Shaping a minibinder against a DUF3806 protein

The target is a DUF3806 domain-containing protein from Desulfatibacillum.

Target sequence: MIKNISESMKEYAEMAVQFAKNFFDADLDYSEDSLQKVDEVISAYRSGQVFDPKELTPEQEEDLWVFSKMIGGYVGEVIIRNLGGNWYTRKLDDLNLTIVLQIADQVEGSPPDMVFQCMTEPFRTVEAFYEEAKKSLSVH

Starting minibinder, 80 residues: MSRISYRVLERWWRRFGEKALDLIAFILEQPPDELAPPAEVLAFLQRIARRRGLSPEFRRKADASARELRRRVREEARRR

Modelled complex:
């Protein structure tokens, strides 16, 4: 039986909750405030490994994408609960898909891709991504 | 796009020790489509369960996870 992308991303989000609790004793409750804890988890997970973004090994890349889908799923579910939105996949070519969260007609992004960027570019944060999403929805 | 393979689980186990077992058990109860083939995960659990010096609680959790995973492997085989 094939799961749709929304079901899959909810499961990844639940894996993130267990990941954060078990490895970092962080309680993720799907609140907006929990995104600060997500950034702390990202920082802690990154600092416990030696990453060179210019020379990622296949194992590091595998670890980064697994982590990015879990945490990105969680971030996306926080967005959905507070701002709305729907998951979908975008086919880039025969072999590549991007997981996208659309929160309004002209407002979309990829929480998994953003988390990957947080792991490779430490100045990026999930909180900043969320604030940009909120600003994009404001018409004031 | 990478799957959650036994190699990812093994690296988590090496870094986080017995804490990784609770997460692995959770993953086995809620299988995402991209989860590593259950047979690979079962082999990993059997390998770590044979290590000396494990706490009795950790060994019980590993055995429980292996039983559930073995059930899934049998179920997948019937569907083929």
């Amino acid at each position: 039986m094939i799961k749709n992308i929304s079901e899959s991303m909810k499961e990844y989000a639940e894996m993130a909750v267990q990941f954060a609790k078990n490895f970092f004793d962080a309680d993720l409750d799907y609140s907006e405030d929990s995104l600060q804890k997500v950034d702390e988890v990202i920082s802690a997970y990154r600092s416990g490994q030696v990453f060179d973004p210019k020379e990622l090994t296949p194992e590091q890349e595998e670890d980064l994408w697994v982590f990015s889908k879990m945490i990105g799923g969680y971030v996306g579910e926080v967005i959905i609960r507070n701002l709305g939105g729907n998951w979908y996949t975008r086919k880039l070519d025969d072999l590549n898909l991007t997981i996208v969260l659309q929160i309004a007609d002209q407002v979309e992004g990829s929480p998994p891709d953003m988390v990957f960027q947080c792991m490779t570019e430490p100045f990026r944060t999930v909180e900043a991504f969320y604030e940009e999403a909120k600003k994009s929805l404001s018409v004031h | 796009m990478s799957r959650i393979s036994y190699r990812v689980l093994e690296r988590w186990w090496r870094r986080f020790g017995e804490k990784a077992l609770d997460l692995i058990a959770f993953i086995l109860e809620q299988p995402p489509d991209e989860l590593a083939p259950p047979a690979e995960v079962l082999a990993f659990l059997q390998r770590i369960a044979r290590r000396r010096g494990l706490s009795p609680e950790f060994r019980r959790k590993a055995d429980a996870s292996a039983r559930e995973l073995r059930r899934r492997v049998r179920e997948e085989a019937r569907r083929r």

Every structure and binding outcome here is a computer prediction rather than a measurement.

The first candidate, R3->Q/I4->L/W12->M/L23->H, is predicted to bind far worse than the starting design. It cannot be placed reliably on the target, so only the old contacts offer clues. The binder's W12, in helix 1, lies against target F19, F23, V66 and M70, and its L23, in helix 2, meets target Q18, F19 and F23. Shrinking one and making the other polar plausibly weakens their hold on this hydrophobic patch, though the two substitutions in the N-terminal loop may also contribute. The starting design remains the template, the best design so far and the basis for the next candidate.

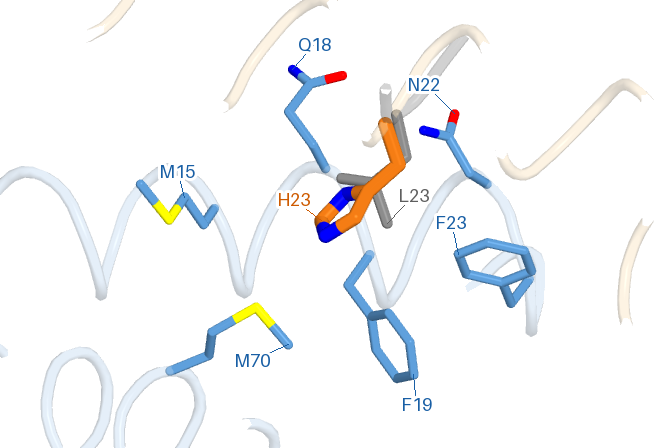
Binder L23->H beside target M15, Q18, F19, N22, F23 and M70, with the old side chain in gray, the new one in orange and target residues in blue. Each close-up shows one of several predicted models, with close polar atoms joined by dashes; some don't hold up in repeat predictions, and the text doesn't count them.

P31->F, in the loop after helix 2, brings a large predicted gain. The proline only grazes target K3 and E11, whereas the phenylalanine rests on target E11, E14 and M15. Its ring probably suits the spot because it can cover both the methionine and the carbon stems of the glutamates. Nearby, binder E34 gains a salt bridge to target K3 and a contact with M15, while binder I4 and F26 let go of that methionine. This candidate becomes the template.

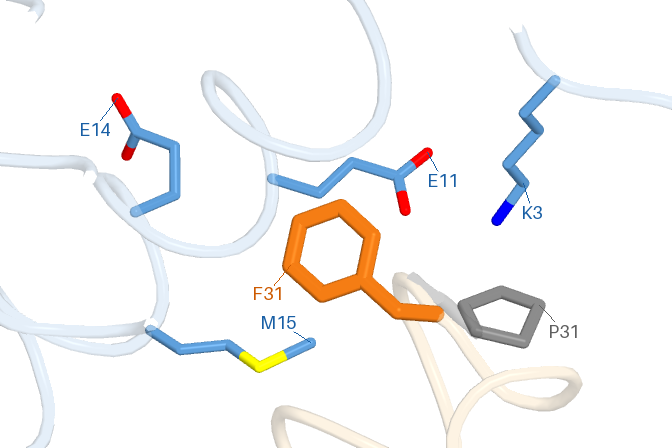
Binder P31->F with target K3, E11, E14 and M15.

W12->M, now on its own, is expected to reduce affinity sharply. Tryptophan spans target F19, F23, V66 and M70 and hydrogen bonds to Y45, while methionine just reaches V66. Being hydrophobic is evidently not enough: the site seems to need the broad indole ring, perhaps with its hydrogen bond donor. This substitution could by itself account for the first candidate's result, and W12 stays.

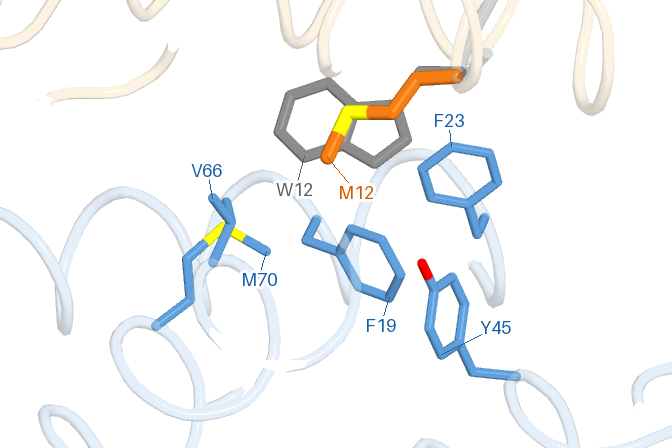
Binder W12->M among target F19, F23, Y45, V66 and M70.

For I4->L/F16->H/D22->T/E34->G, the predicted effect is strongly negative, and no trustworthy bound structure emerges. In the template, binder F16 sits in helix 1 against the rings of target F23, F24 and Y45, where the more polar histidine may fit poorly. Glycine at 34 removes a side chain that reaches target K3, Y12 and M15, and it may loosen the loop. The cause cannot be pinned on one substitution, and none is kept.

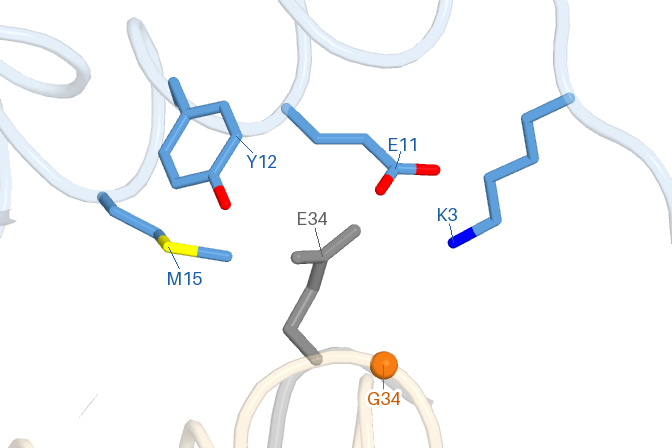
Binder E34->G, laid onto the template's pose, with target K3, E11, Y12 and M15.

R11->M/R15->N/A20->V/F31->M leaves predicted binding about the same. In helix 1, position 11 trades salt bridges with target E62 and D63 for contact with Y45, and position 15 gives up hydrogen bonds to the target backbone at A44 and Y45. Binder V20 touches target F23 as the alanine does, and binder M31 covers target E11, Y12 and M15. Either the arginines matter less than their contacts suggest, or gains and losses cancel. The template is unchanged.

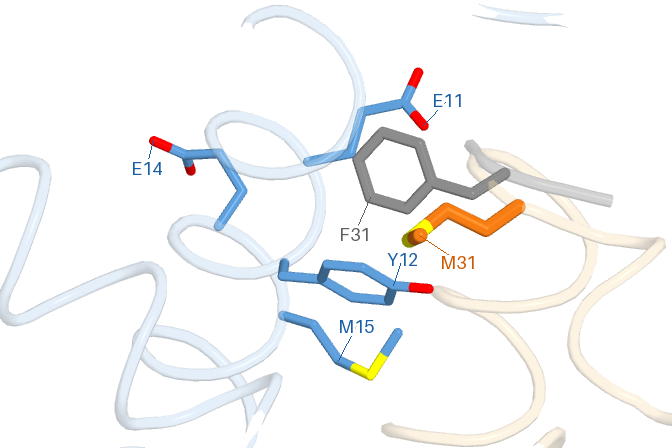
Binder F31->M near target E11, Y12, E14 and M15.

K19->P/L23->F/I27->V/E34->Y is predicted to bind better. In helix 2, the binder's new F23 keeps the leucine's contacts with target Q18, F19 and F23 and extends to M15. In the following loop, binder Y34 lies across target E11, Y12 and M15. It gives up the salt bridge to target K3, but offers E11 a hydrogen bond in place of a like charge. Binder V27 still touches target M15, while P19 makes less contact than the lysine. The two new rings are a plausible source of the gain, though neither is tested alone. All four substitutions enter the template.

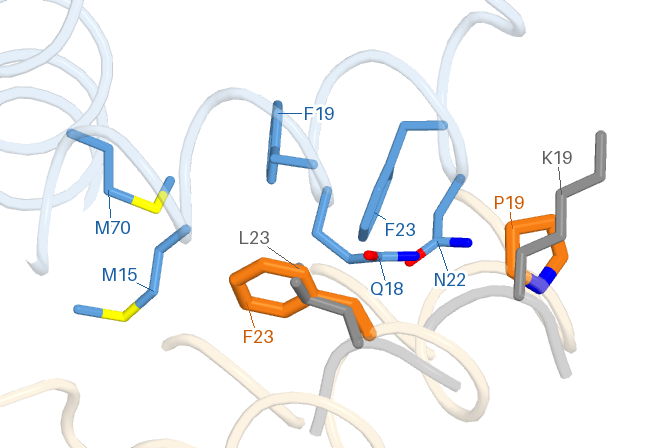
Binder L23->F and K19->P with target M15, Q18, F19, N22, F23 and M70.

A20->V by itself is expected to enhance affinity. This helix 2 position faces target F23 before and after, so the branched side chain probably just fills the space beside the ring more snugly. Contacts also appear between binder S2 and target K69, binder R15 and target Y45, and binder P19 and target N22. V20 is carried forward, and its benefit here suggests it may have masked a cost in the earlier candidate that contained it.

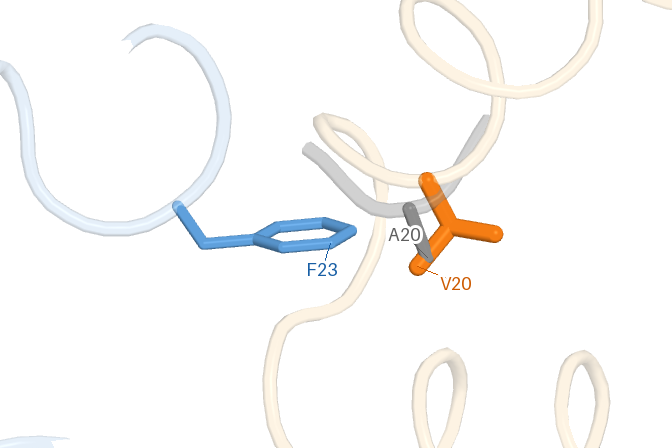
Binder A20->V beside target F23.

Q30->E, at the end of helix 2, makes no appreciable difference to predicted binding. Neither side chain has a lasting contact with the target, so the added charge seems to have little to act on. The template keeps Q30.

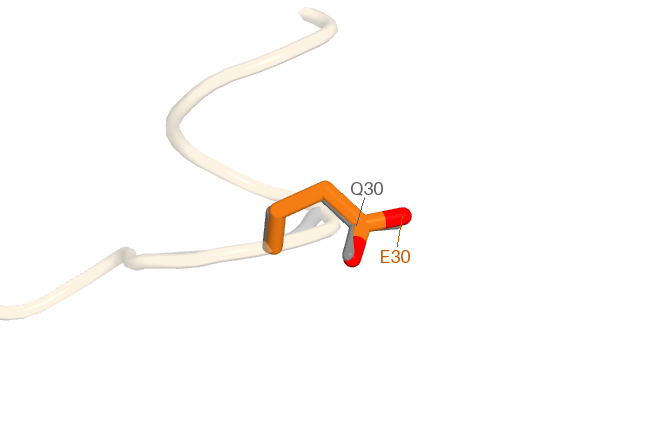
Binder Q30->E, with no target residue close enough to draw.

With A43->G, the predicted effect is neutral. The position is in helix 3, off the interface. Glycine tends to destabilize helices, and binder I4 does lose its contact with target V66, but neither shows up as a cost. The substitution is not adopted.

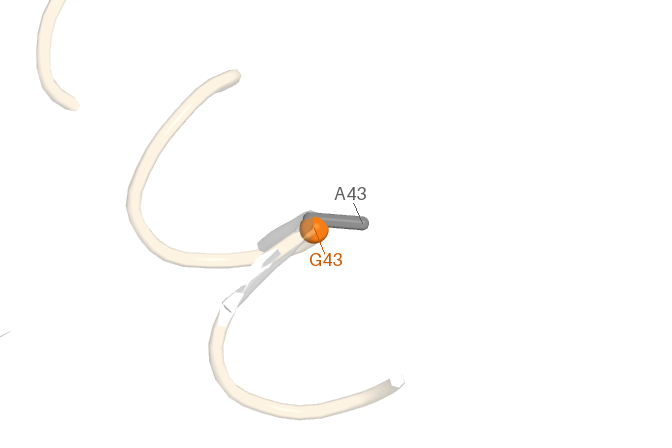
Binder A43->G, with no target residue in drawing range.

R11->N is predicted to bind about as well as the template. The arginine lies along target E59 and D63 and forms salt bridges with E62 and D63, while the asparagine makes only a hydrogen bond to D63. Exposed salt bridges often contribute little because water competes for both charges, which may be the case here. R11 is retained.

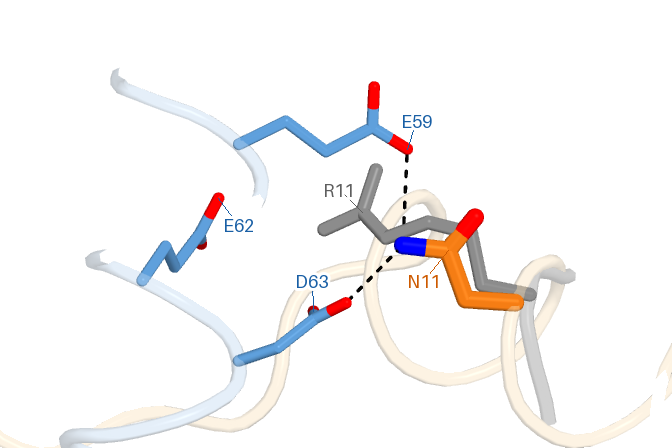
Binder R11->N facing target E59, E62 and D63.

R7->H, one turn earlier in helix 1, leaves expected affinity essentially unchanged. A salt bridge with target E62 gives way to a glancing contact, another sign that pairing charges with this acidic stretch adds little. The template stays as it is.

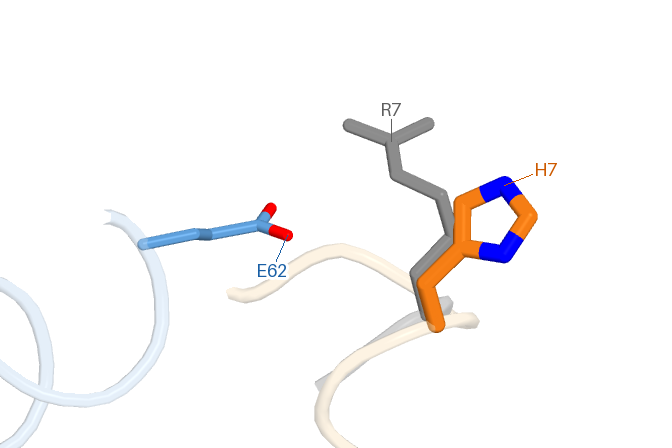
Binder R7->H next to target E62.

V20->I/F23->L/Y34->E/A66->L gives a predicted loss. Two of these restore starting residues. Leucine at binder position 23 lacks the phenylalanine's reach to target M15 and M70, and glutamate at 34 again puts a negative charge near target E11. Binder I20 still meets target F23, and position 66, in helix 4, is away from the interface. The result fits the idea that the rings at 23 and 34 help, without isolating either, and the candidate is set aside.

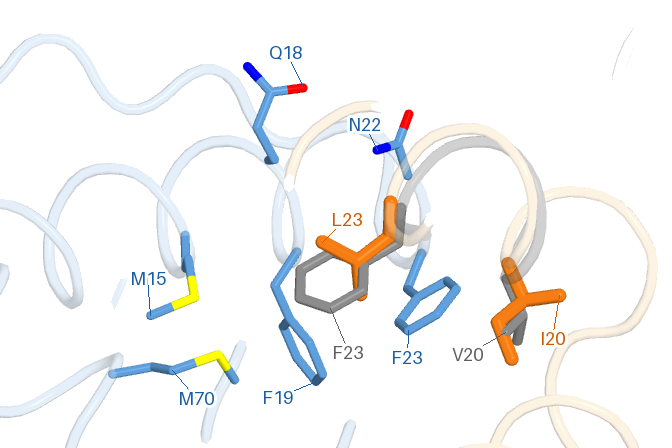
Binder F23->L and V20->I with target M15, Q18, F19, N22, F23 and M70.

D22->R reverses a charge in helix 2, and predicted binding holds steady. The longer arginine settles against target N22, which the aspartate only skims, but a backbone hydrogen bond between binder F23 and that same asparagine disappears. The two effects may offset each other, and D22 stays.

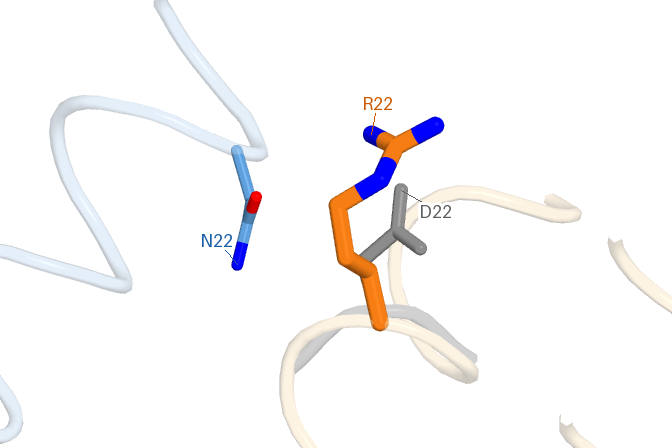
Binder D22->R beside target N22.

M1->H/R11->I/R15->W/F31->Y is expected to reduce affinity. Binder W15 leans on target Y45 and G48 but loses the arginine's hydrogen bonds to the backbone of A44, Y45 and S47. Binder I11 hardly reaches target D63, and binder S5 and V8 lose touch with target E62. Binder Y31 keeps the phenylalanine's partners, and position 1 has no stable contact either way. The changed contacts point to helix 1, although a cost from the hydroxyl at 31 cannot be excluded. None of the four is kept.

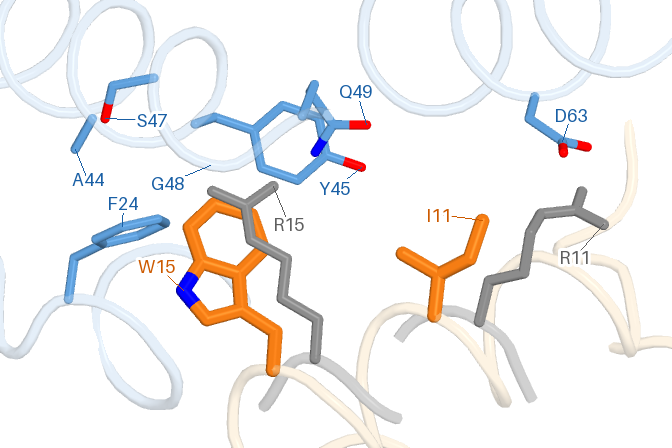
Binder R15->W and R11->I with target F24, A44, Y45, S47, G48, Q49 and D63.

I4->Y/R7->K/R15->V/F23->W produces a large predicted loss. The short V15 no longer engages the target, and K7 does not keep the salt bridge to target E62. Despite its size, binder W23 loses target M15 and M70 while staying on Q18, F19 and F23, and binder Y4 now touches that M15 as well as target V66. Two bulkier rings may be competing for the same surface, but the substitutions cannot be separated. The template stands.

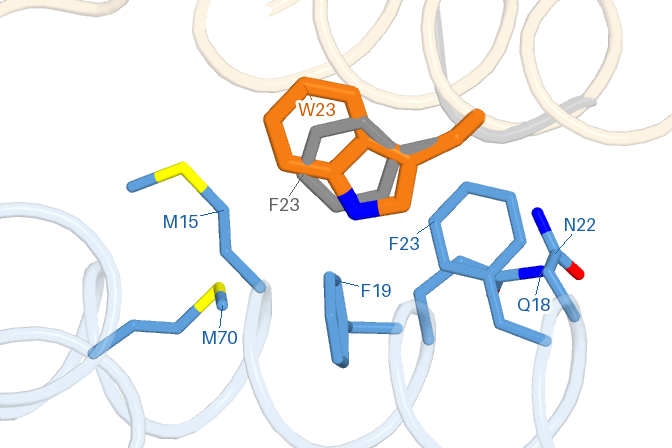
Binder F23->W among target M15, Q18, F19, N22, F23 and M70.

L54->Y, in the loop between helices 3 and 4, is predicted to bind worse. Neither residue holds a contact with the target, and the only interface change is that binder S2 stops resting on target K69, so the contacts do not really explain the result. An effect on the binder's own fold is possible. L54 is kept.

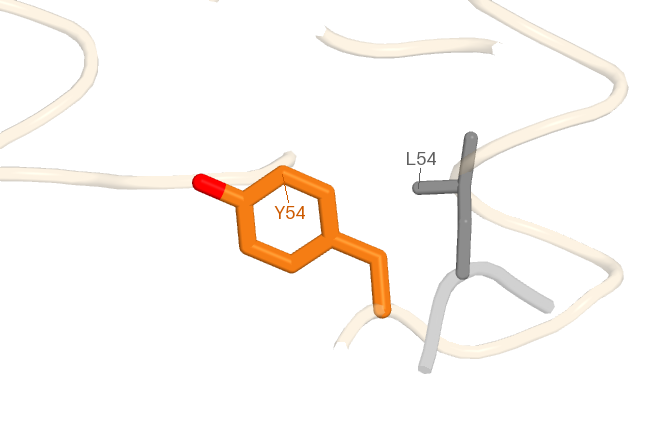
Binder L54->Y, with no target residue near enough to show.

F16->Y brings neither a predicted gain nor a loss. The tyrosine sits against target F23, F24 and Y45 just as the phenylalanine does, while the neighboring binder R15 swaps some of its contacts with target A44 and Y45 for Q49. The site appears to tolerate a hydroxyl as long as the ring remains. The template keeps F16.

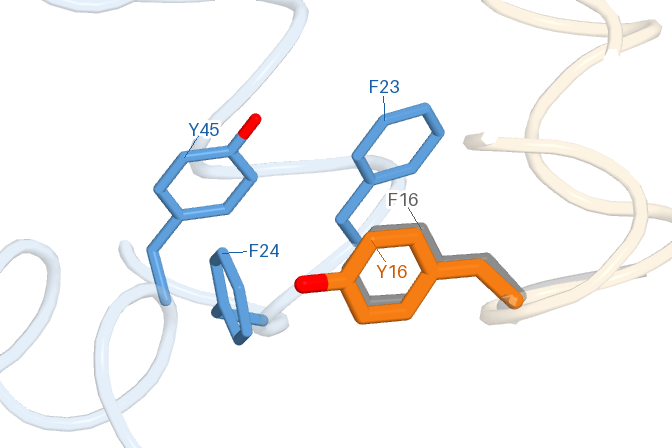
Binder F16->Y with target F23, F24 and Y45.

The best design overall carries K19->P/A20->V/L23->F/I27->V/P31->F/E34->Y. It is predicted to bind far better than the starting design, and its interface is modelled with confidence.

Final sequence: MSRISYRVLERWWRRFGEPVLDFIAFVLEQFPDYLAPPAEVLAFLQRIARRRGLSPEFRRKADASARELRRRVREEARRR

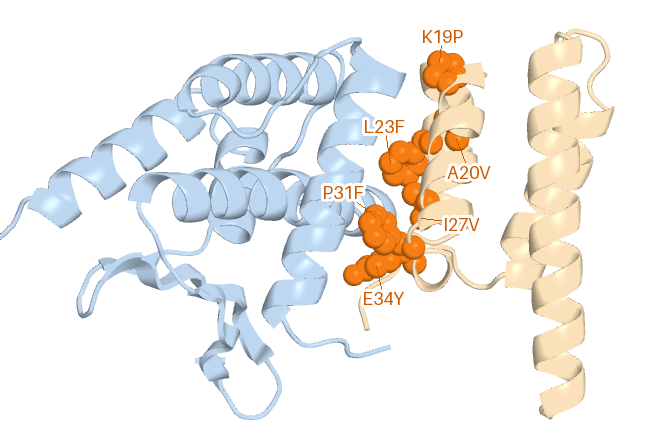
The final complex, with the target in pale blue, the binder in pale orange and side chains that differ from the start as orange spheres.

The predictions favor a binder that covers the target's hydrophobic surface, formed by M15, F19, F23, F24, Y45, V66 and M70, with well-fitted aromatic and aliphatic side chains. The clearest evidence comes from single substitutions in the binder: tryptophan at 12 spanning the patch, phenylalanine at 31 over target E11, E14 and M15, and valine rather than alanine at 20 against target F23. Binder position 16 accepts phenylalanine or tyrosine. Phenylalanine at 23 and tyrosine at 34 also appear favored, though only combined substitutions support them.

The binder's charges at 7, 11, 22 and 30 can each be changed with little predicted effect. Arginine at 15, which hydrogen bonds to the target backbone, is a reasonable choice but is not shown to be essential. The predictions argue against methionine at 12 and tyrosine at 54, even though the latter is off the interface. More tentatively, they disfavor tryptophan or valine at 15, histidine at 16 or 23, tryptophan at 23, and glycine or a negative charge at 34, beside target E11.